Fitting an antibody to ribosomal protein uL23

An arginine sits in a short helix near the N-terminus of bacterial large ribosomal subunit protein uL23, offering a charged tip for salt bridges and a long stem for packing. It marked one side of the site addressed here by an antibody Fv. The structures and binding changes that follow all came from a computer model's assessment of predicted interfaces, and none was measured.

The target sequence was: MESRKIILKPVITEASTAELDNKRYTFDVDTRATKPQIKKAIEEVFDVKVIKLNVINVKGKPKRMGRYNGYTKKRRKAIVTLSADSKAIKIFEE

The starting heavy and light chains were: VH: QVQLQESGAEVMKPGASVKISCKATGYTFTSYTMEWMKQRPGGGLEYIGEIDIGSGKKYYNEKFKGKATFTADTSSNTAYMQLSSLTSEDSAVYYCARSKVAIDYWGQGTTLTVSS VL: DIELTQSPATLSVTPGDSVSLSCRASQSVTMHLHWYQQKSHEPPRLLIKYIATRASGIPSRFSGSGSGTDFTLSINSVETEDFGMYFCGQDPTDTITFGGGTKLEIK

Predicted complex (target, then binder):
């Protein structure tokens, strides 16, 4: 899997913003990406060191679309904790 | 030190073919993708395509399919782009550049002049 | 293909001025937006990757911001070595595209 396609977008919410002081950042990532791939991609993209990585698979939610029953798109979130030496990931501050 | 050294300037006649080389030093060649770009005078940068050196997988911008062909020689750490059936529209500076998460290092450029 | 539109085409400034360069995408590139500098007779070099992350060795007077479709490169207190061309580029799709460039020139 191409490294530049693993990290999709930052997740910026009140909850994730509260974790920035703990050097913890949340991303949507490709649903097929493994933990080693995610760690490597984050470190390469942002020039940081990841010391902890948690991954959450978010199931699609039931949704009615006319007479069809379906689900919203599955997502995979990665919560990374950076080393103390790492710079802040600036896109979360803007 | 990451360095990409391209082959020298070329002057070619219409209808000919040219092969531009890009020798990589200072990093693990097979761990990166080689990108190829075209820049005409006064024009912006135009993406030709890429070759993932490790897998050999290639992607060509539709505009350049049939025009450009990518190869690589991992024993010499050299990527190549061949341009065929040259016309005056092919006169430009051609860059190789490596990428993994973004394009980060560029070659010095190869100037191609196609004149009748 | 995703079209990137840069504005203005040319900025004429005096060293010490602060400037902002705009890049607008025809559709969302999420955070896959990069900035490149090309000085006369030189190849491009990476300035900023992923909207706001400065490449190694890039001075702190360069900063990037934006999201989705609308992006800005800021240069705080332009220095004489900063004059040249600036391009944005995107790569969330298989076809990489670049903006037409903004020329930063001395007034």
């Amino acid at each position: 899997m191409e490294s530049r396609k693993i990290i999709l977008k930052p997740v910026i919410t009140e909850a994730s913003t509260a974790e920035l002081d703990n050097k913890r950042y949340t991303f949507d990532v490709d649903t097929r990406a493994t933990k080693p791939q995610i760690k490597k991609a984050i470190e390469e993209v942002f020039d940081v060191k990841v010391i902890k990585l948690n991954v959450i698979n978010v199931k699609g939610k039931p949704k009615r679309m006319g007479r069809y029953n379906g689900y919203t798109k599955k997502r995979r979130k990665a919560i990374v904790t950076l080393s103390a030496d790492s710079k802040a990931i600036k896109i979360f501050e803007e | 030190q990451v360095q990409l050294q391209e082959s020298g300037a070329e002057v070619m006649k219409p209808g000919a073919s040219v092969k531009i080389s890009c020798k990589a030093t200072g990093y693990t060649f097979t761990s990166y993708t080689m990108e190829w770009m075209k820049q005409r005078p006064g024009g912006g940068l135009e993406y030709i395509g890429e070759i993932d050196i490790g897998s050999g997988k290639k992607y060509y911008n539709e505009k350049f399919k049939g025009k450009a062909t990518f190869t690589a020689d991992t024993s010499s750490n050299t990527a190549y782009m061949q341009l065929s059936s040259l016309t005056s529209e092919d006169s430009a500076v051609y860059y190789c550049a490596r990428s993994k998460v973004a394009i980060d290092y560029w070659g010095q450029g190869t100037t191609l002049t196609v004149s009748s | 293909d995703i079209e990137l539109t840069q504005s203005p085409a040319t900025l004429s400034v005096t060293p010490g001025d602060s400037v902002s360069l705009s890049c607008r995408a025809s559709q969302s590139v999420t955070m896959h937006l990069h900035w490149y500098q090309q000085k006369s007779h030189e190849p491009p070099r990476l300035l900023i990757k992923y909207i706001a992350t400065r490449a190694s060795g890039i001075p702190s007077r360069f900063s990037g911001s934006g999201s989705g479709t609308d992006f800005t490169l800021s240069i705080n207190s332009v220095e004489t070595e900063d004059f040249g061309m600036y391009f944005c580029g995107q790569d969330p799709t298989d076809t990489i595209t670049f903006g037409g460039g903004t020329k930063l020139e001395i007034k």

Numbering runs sequentially along each chain, not by an antibody scheme. Antibody residues are labelled heavy-chain or light-chain, and all others belong to the target. The arginine, R4, began among acidic side chains from both antibody chains, while the light-chain loops covered a greasy patch formed by I7, P10, V45, F46 and I91. A script chose the mutations, and each mutant was built on and compared with the best design so far, called the reference.

The first mutant changed light-chain M to F at position 31, in CDR-L1, where the methionine lay against I7, P10, F46 and I91. Against the starting design, it won on predicted affinity and became the reference. The phenylalanine kept those neighbours and also reached L8 and K9. A broad, rigid ring probably covered this hydrophobic surface better than a flexible methionine.

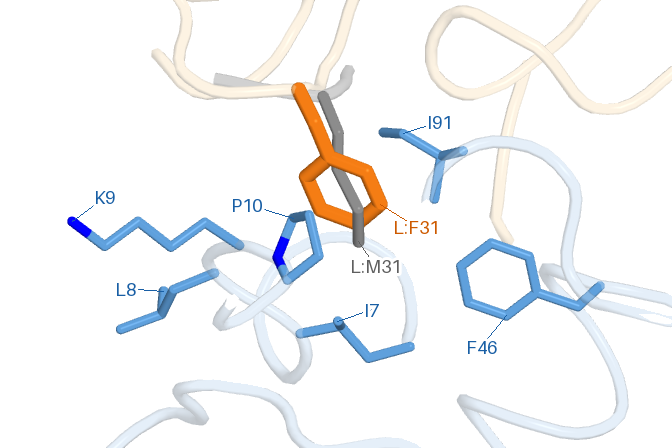
Light-chain M to F at position 31, with the old side chain in gray, the new one in orange, and target I7, L8, K9, P10, F46 and I91 in blue. Only one of the repeated predictions is pictured each time, with dashes for its possible hydrogen bonds; a bond that most other predictions lack is treated as absent in the text.

Next door, light-chain T went to I at position 30, replacing a threonine hydrogen-bonded to the backbone of L8. Introducing it lowered predicted binding, so it was dropped. Isoleucine rested against K9 but had no hydroxyl to offer L8, and light-chain H32 also lost its bond to the I7 backbone. Those missing backbone bonds plausibly outweighed the new packing.

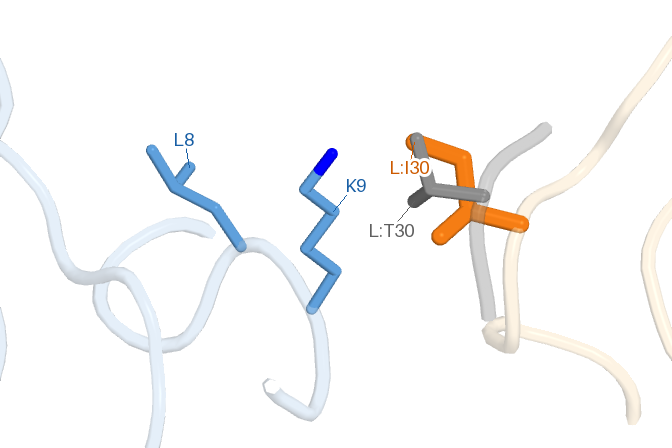
Light-chain T to I at position 30, beside target L8 and K9.

Four mutations then came together: heavy-chain T to I at position 33 and S to L at position 99, and light-chain H to K at position 32 and R to L at position 54. The threonine had only grazed E2, and the serine R4. The histidine had bonded to the backbones of R4 and I7 and leaned on L8, while the arginine sat near the like-charged K90. Modelled binding was stronger than the reference's, and all four were carried forward.

Heavy-chain L99, in CDR-H3, now packed against R4, which heavy-chain I33 only brushed. Light-chain K32 kept the R4 backbone bond despite bringing positive charge close, and light-chain L54 just reached D47. R4 traded its salt bridges with heavy-chain E35 and E50 for one with light-chain D91. Better packing on R4 and less repulsion near K90 may both have helped, but this mutant could not separate them.

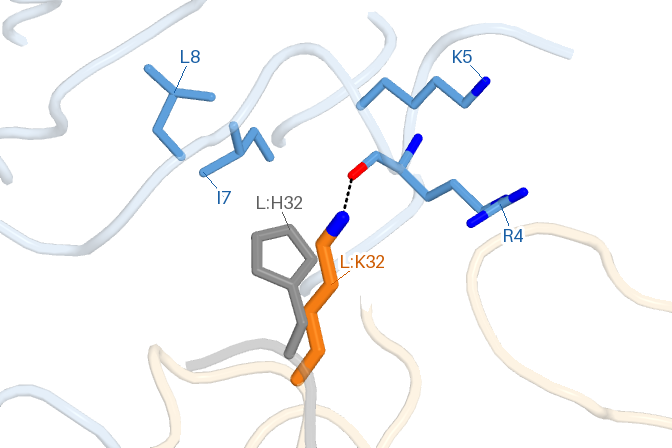
Light-chain H to K at position 32, with target R4, K5, I7 and L8.

Light-chain T to I at position 30 was tried again on this new reference, where the threonine made only glancing contact with L8. The predicted outcome was no change, and the threonine stayed. Isoleucine again met K9, while light-chain F31 slipped off L8. This time there was no threonine hydrogen bond to lose, which may explain the different result.

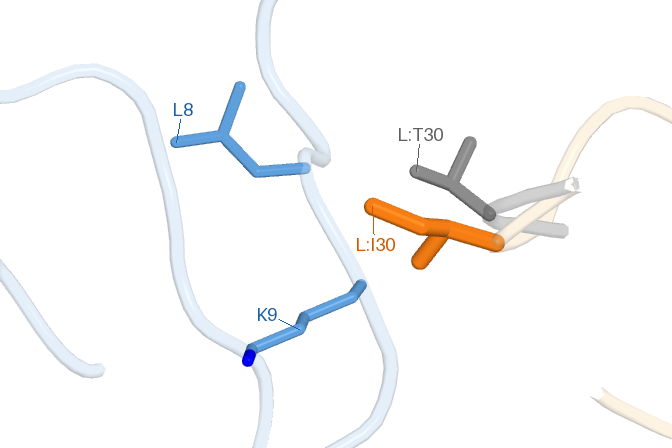
Light-chain T to I at position 30, near target L8 and K9.

In CDR-L3, light-chain D to I at position 91 was paired with T to P at position 95. The aspartate had formed a salt bridge with R4, and the threonine had no lasting target contact. With both present, modelled binding appeared unaffected, and neither was kept. Neither new residue engaged the target, suggesting that this particular salt bridge was dispensable.

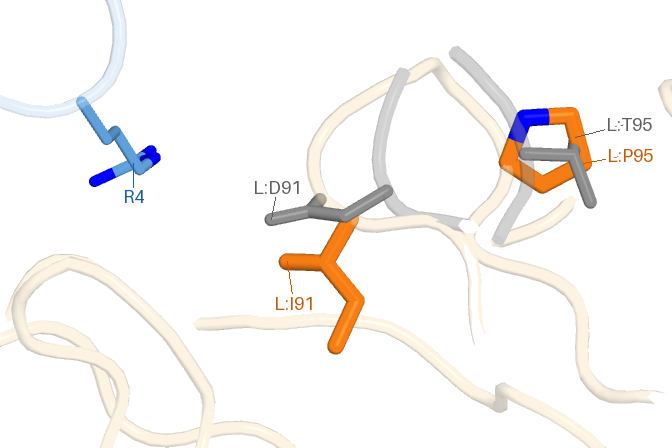
Light-chain D to I at position 91 and T to P at position 95, with target R4.

Light-chain L to V at position 33 shortened a CDR-L1 side chain that made no regular contact with uL23. Against the reference, this mutant tied on predicted affinity and was set aside. The valine stayed clear of the target too.

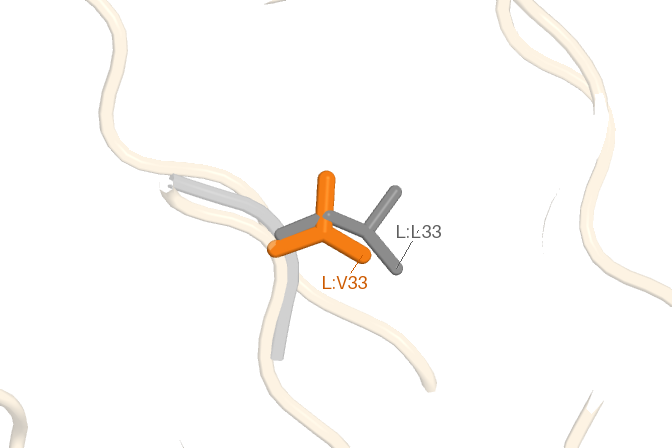
Light-chain L to V at position 33, with no target residue close enough to draw.

Heavy-chain D to E at position 52 came with light-chain F to L at position 31. The aspartate, in CDR-H2, had no consistent contact, whereas the phenylalanine spanned I7 through P10, F46 and I91. The pair left predicted binding intact and was not adopted. The glutamate approached the like-charged E2, and the leucine held only I7 and F46. Light-chain T30, however, gained a bond to the L8 backbone and packing on K9, perhaps compensating for the smaller hydrophobic footprint.

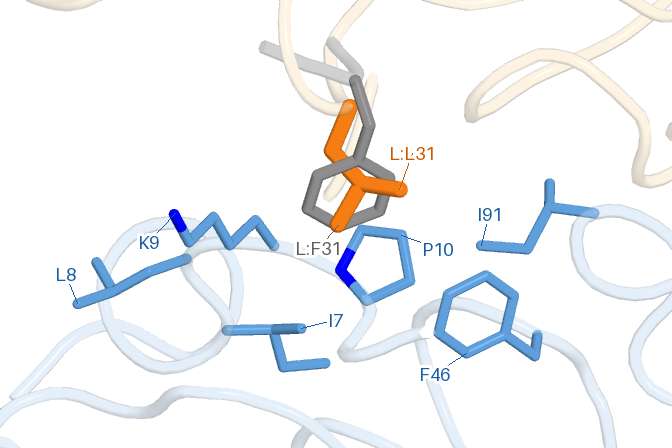
Light-chain F to L at position 31, among target I7, L8, K9, P10, F46 and I91.

Heavy-chain D to N at position 52 removed the charge from that same unengaged aspartate. Computed binding was on par with the reference, which stood. The asparagine merely skimmed E2, so there seemed to be little at stake here.

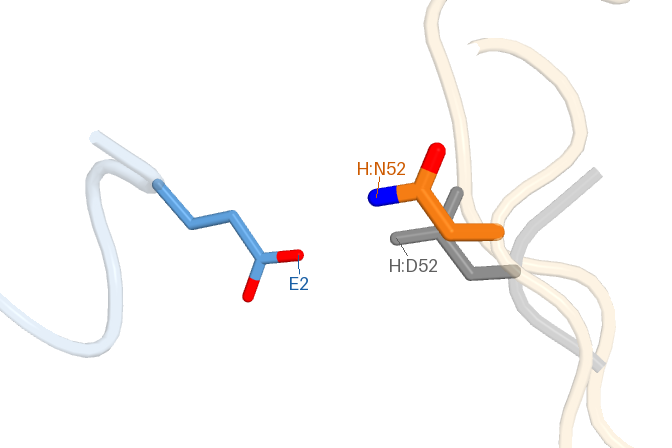
Heavy-chain D to N at position 52, near target E2.

Another mutant combined heavy-chain L to M at position 99 and V to I at position 101 with light-chain K to Y at position 32 and Y to A at position 50. The leucine had packed on R4, and the valine on E44 and V45. The lysine had bonded to the R4 backbone, and the tyrosine, in CDR-L2, had rested on V45. The predicted outcome was a large loss, and the set was discarded.

Both heavy-chain replacements kept their predecessors' contacts, and light-chain Y32 packed on R4 while bonding to the R4 and I7 backbones. Light-chain A50, though, hardly reached V45, F46 or I91, and light-chain K49 lost its bond to the V45 backbone. Removing the ring from V45 was a plausible cause, though any of the four mutations could have contributed.

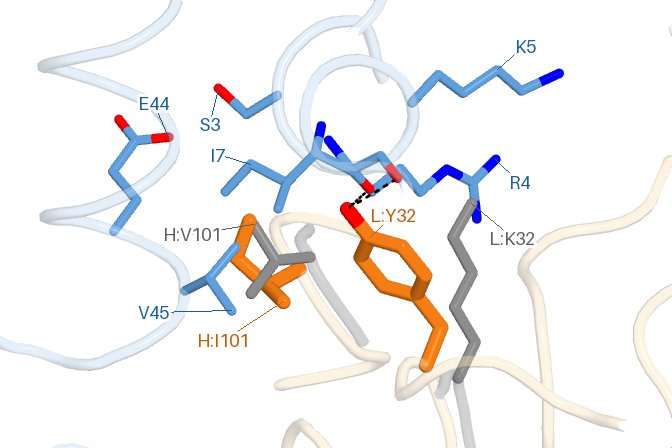
Light-chain K to Y at position 32 and heavy-chain V to I at position 101, with target S3, R4, K5, I7, E44 and V45.

Heavy-chain L to F at position 99 enlarged the side chain lying against R4. In its presence, predicted binding appeared diminished, so leucine remained. The phenylalanine still packed on R4, whose salt bridges switched from light-chain D91 back to heavy-chain E35 and E50. The contacts did not clearly explain the loss, although the ring may have fitted less comfortably beside the arginine.

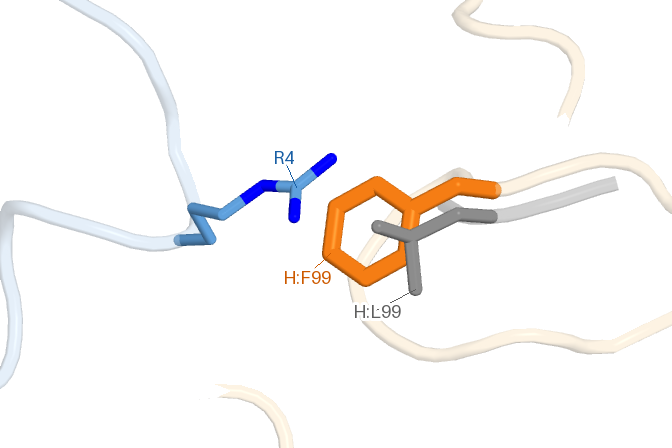
Heavy-chain L to F at position 99, against target R4.

Heavy-chain I to T at position 33 restored the original CDR-H1 residue in place of an isoleucine that only brushed R4. The mutant tied with the reference on modelled affinity, and isoleucine was retained. The threonine just grazed E2. The earlier four-mutation gain therefore probably owed little to this position.

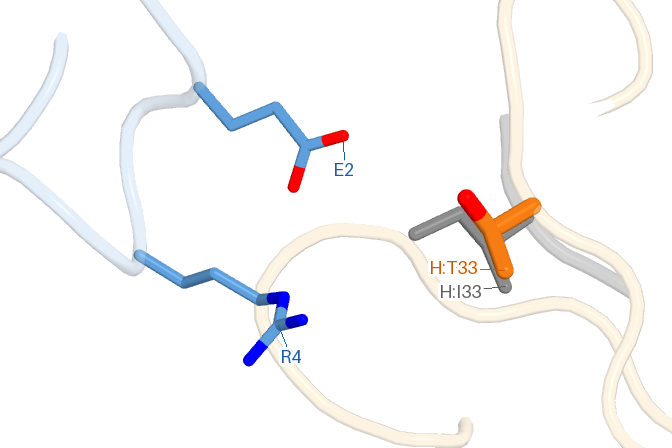
Heavy-chain I to T at position 33, with target E2 and R4.

Light-chain F to Q at position 31 put an amide in place of the ring covering I7 through P10, F46 and I91. Introducing it lowered predicted binding sharply, and it was rejected. The model could not place the antibody with confidence, so no new contacts could be read. Methionine, phenylalanine and leucine had all been accommodated here, suggesting that the patch needed a nonpolar partner.

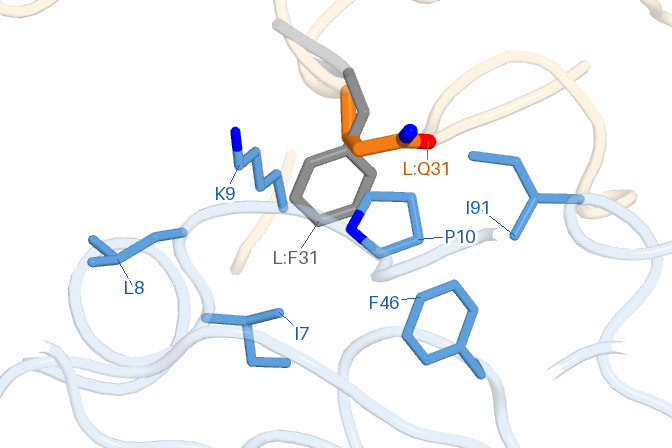
Light-chain F to Q at position 31, laid onto the earlier design's pose, with target I7, L8, K9, P10, F46 and I91.

Light-chain A to R at position 52 replaced a small CDR-L2 residue tucked against K90 and I91. Predicted binding was far weaker than the reference's, and alanine stayed. No reliable bound arrangement emerged. An arginine may have been too bulky for the space, and its charge would have been unwelcome beside K90.

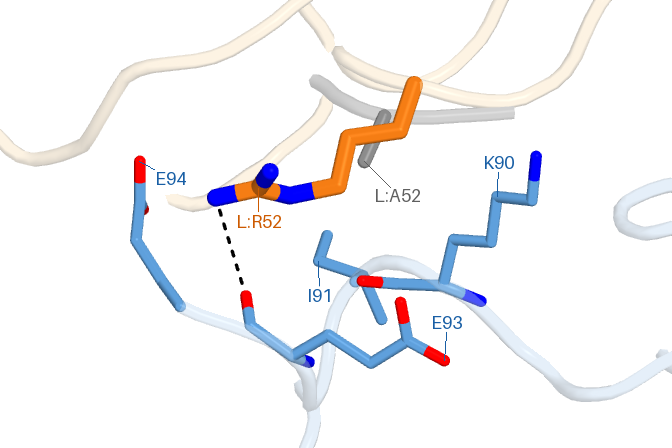
Light-chain A to R at position 52, near target K90, I91, E93 and E94.

Light-chain V to I at position 29 was combined with T to I at position 30. The valine had no persistent target contact, and the threonine lightly touched L8. The computed outcome was no change, and the reference was kept. Light-chain I29 stayed out of the interface, I30 met K9 and F31 lost L8, repeating what the position 30 mutation had done alone on this reference.

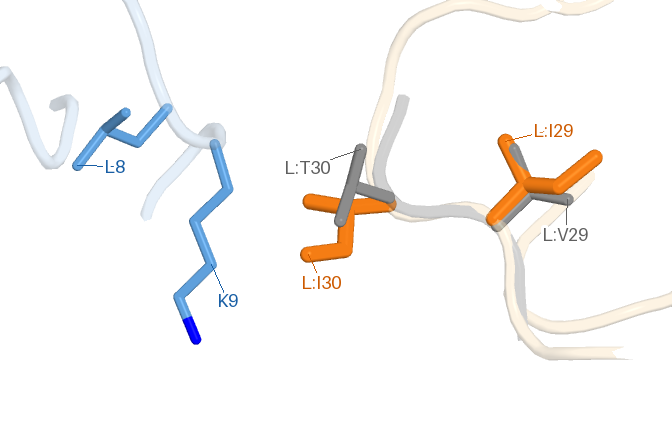
Light-chain V to I at position 29 and T to I at position 30, beside target L8 and K9.

Heavy-chain D to N at position 52 returned alongside light-chain I to S at position 51. The aspartate had been out of contact, while the isoleucine packed on I91. With the pair in place, predicted binding appeared enhanced, and this mutant became the reference.

The asparagine made no lasting contact, and the serine scarcely reached I91. Elsewhere, light-chain T30 and K32 gained bonds to the L8 and I7 backbones and heavy-chain E50 regained its salt bridge with R4, although light-chain F31 lost L8. Since the asparagine alone had tied, the serine probably mattered, alone or in combination. A smaller side chain may have let CDR-L1 settle against the target backbone.

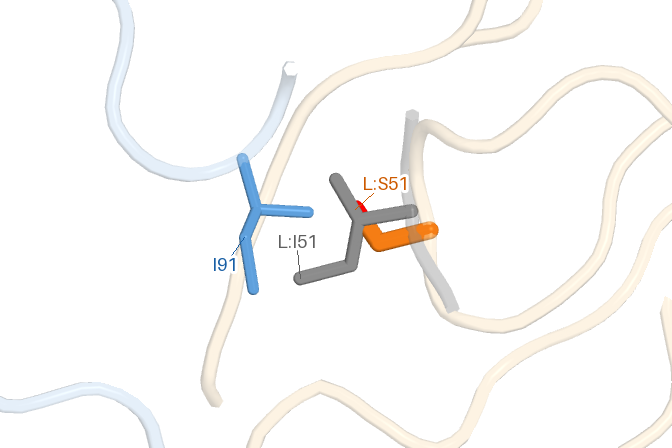
Light-chain I to S at position 51, next to target I91.

Light-chain Y to L at position 50 exchanged the ring on V45 for a branched aliphatic side chain. Against the reference, it lost heavily on predicted affinity and was dropped. The leucine touched both V45 and F46, so a simple loss of contact could not explain the result. Together with the earlier mutant carrying alanine here, it suggested that tyrosine's shape or hydroxyl mattered beyond hydrophobicity.

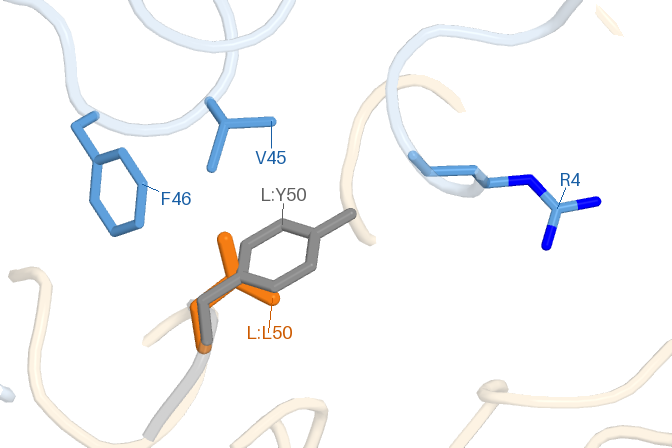
Light-chain Y to L at position 50, with target R4, V45 and F46.

Light-chain T to V at position 30 was paired with S to I at position 51. The threonine had bonded to the L8 backbone, and the serine had only skirted I91. Introducing them lowered modelled binding, and neither was kept. The valine packed on K9 and the isoleucine on I91, but the L8 bond disappeared, and light-chain K32 lost its I7 bond and sat near the charge of R4. Either mutation could have been responsible. Still, mutants replacing this threonine fared worse only when the reference had its backbone bond.

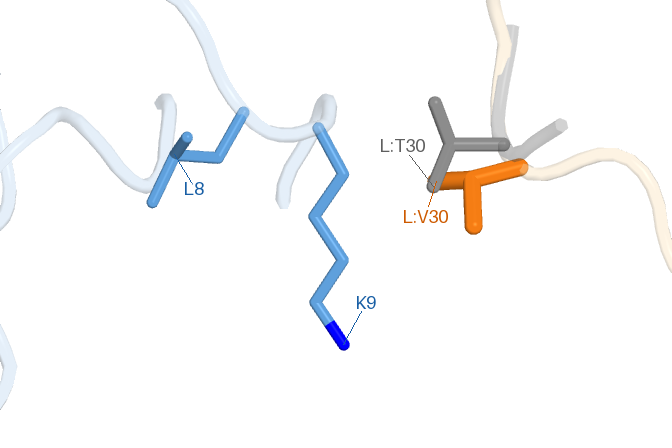
Light-chain T to V at position 30, beside target L8 and K9.

The best design overall was thus the mutant that added heavy-chain N52 and light-chain S51. It also carried heavy-chain I33 and L99 and light-chain F31, K32 and L54. Its modelled interface was confident, and its predicted binding was far better than the starting design's.

Its sequences were: VH: QVQLQESGAEVMKPGASVKISCKATGYTFTSYIMEWMKQRPGGGLEYIGEINIGSGKKYYNEKFKGKATFTADTSSNTAYMQLSSLTSEDSAVYYCARLKVAIDYWGQGTTLTVSS VL: DIELTQSPATLSVTPGDSVSLSCRASQSVTFKLHWYQQKSHEPPRLLIKYSATLASGIPSRFSGSGSGTDFTLSINSVETEDFGMYFCGQDPTDTITFGGGTKLEIK

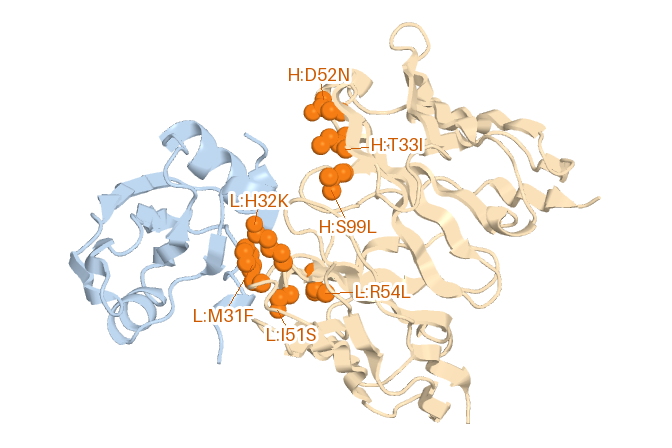
The whole final complex, with the target in pale blue, the antibody in pale orange, and side chains that differ from the start as orange spheres.

For this target, the predictions favored a hydrophobic residue, with phenylalanine a good choice, at light-chain position 31 over I7, P10, F46 and I91, and tyrosine at light-chain position 50 against V45. They favored small residues at light-chain position 52 and probably 51, near K90 and I91. Hydrogen bonds to the target backbone ran through the best interface: light-chain T30 to L8, K32 to R4 and I7, and K49 to E44 and V45, with K49 also forming a salt bridge to D47. R4 was met by leucine at heavy-chain position 99 and an acidic partner, heavy-chain E50, though no single salt bridge to it looked essential. Heavy-chain K100 packed on E44, and V101 on E44 and V45.

The predictions argued against glutamine on the hydrophobic patch, arginine beside K90, phenylalanine at heavy-chain position 99, replacing the tyrosine on V45, and giving up a backbone hydrogen bond for a little more packing.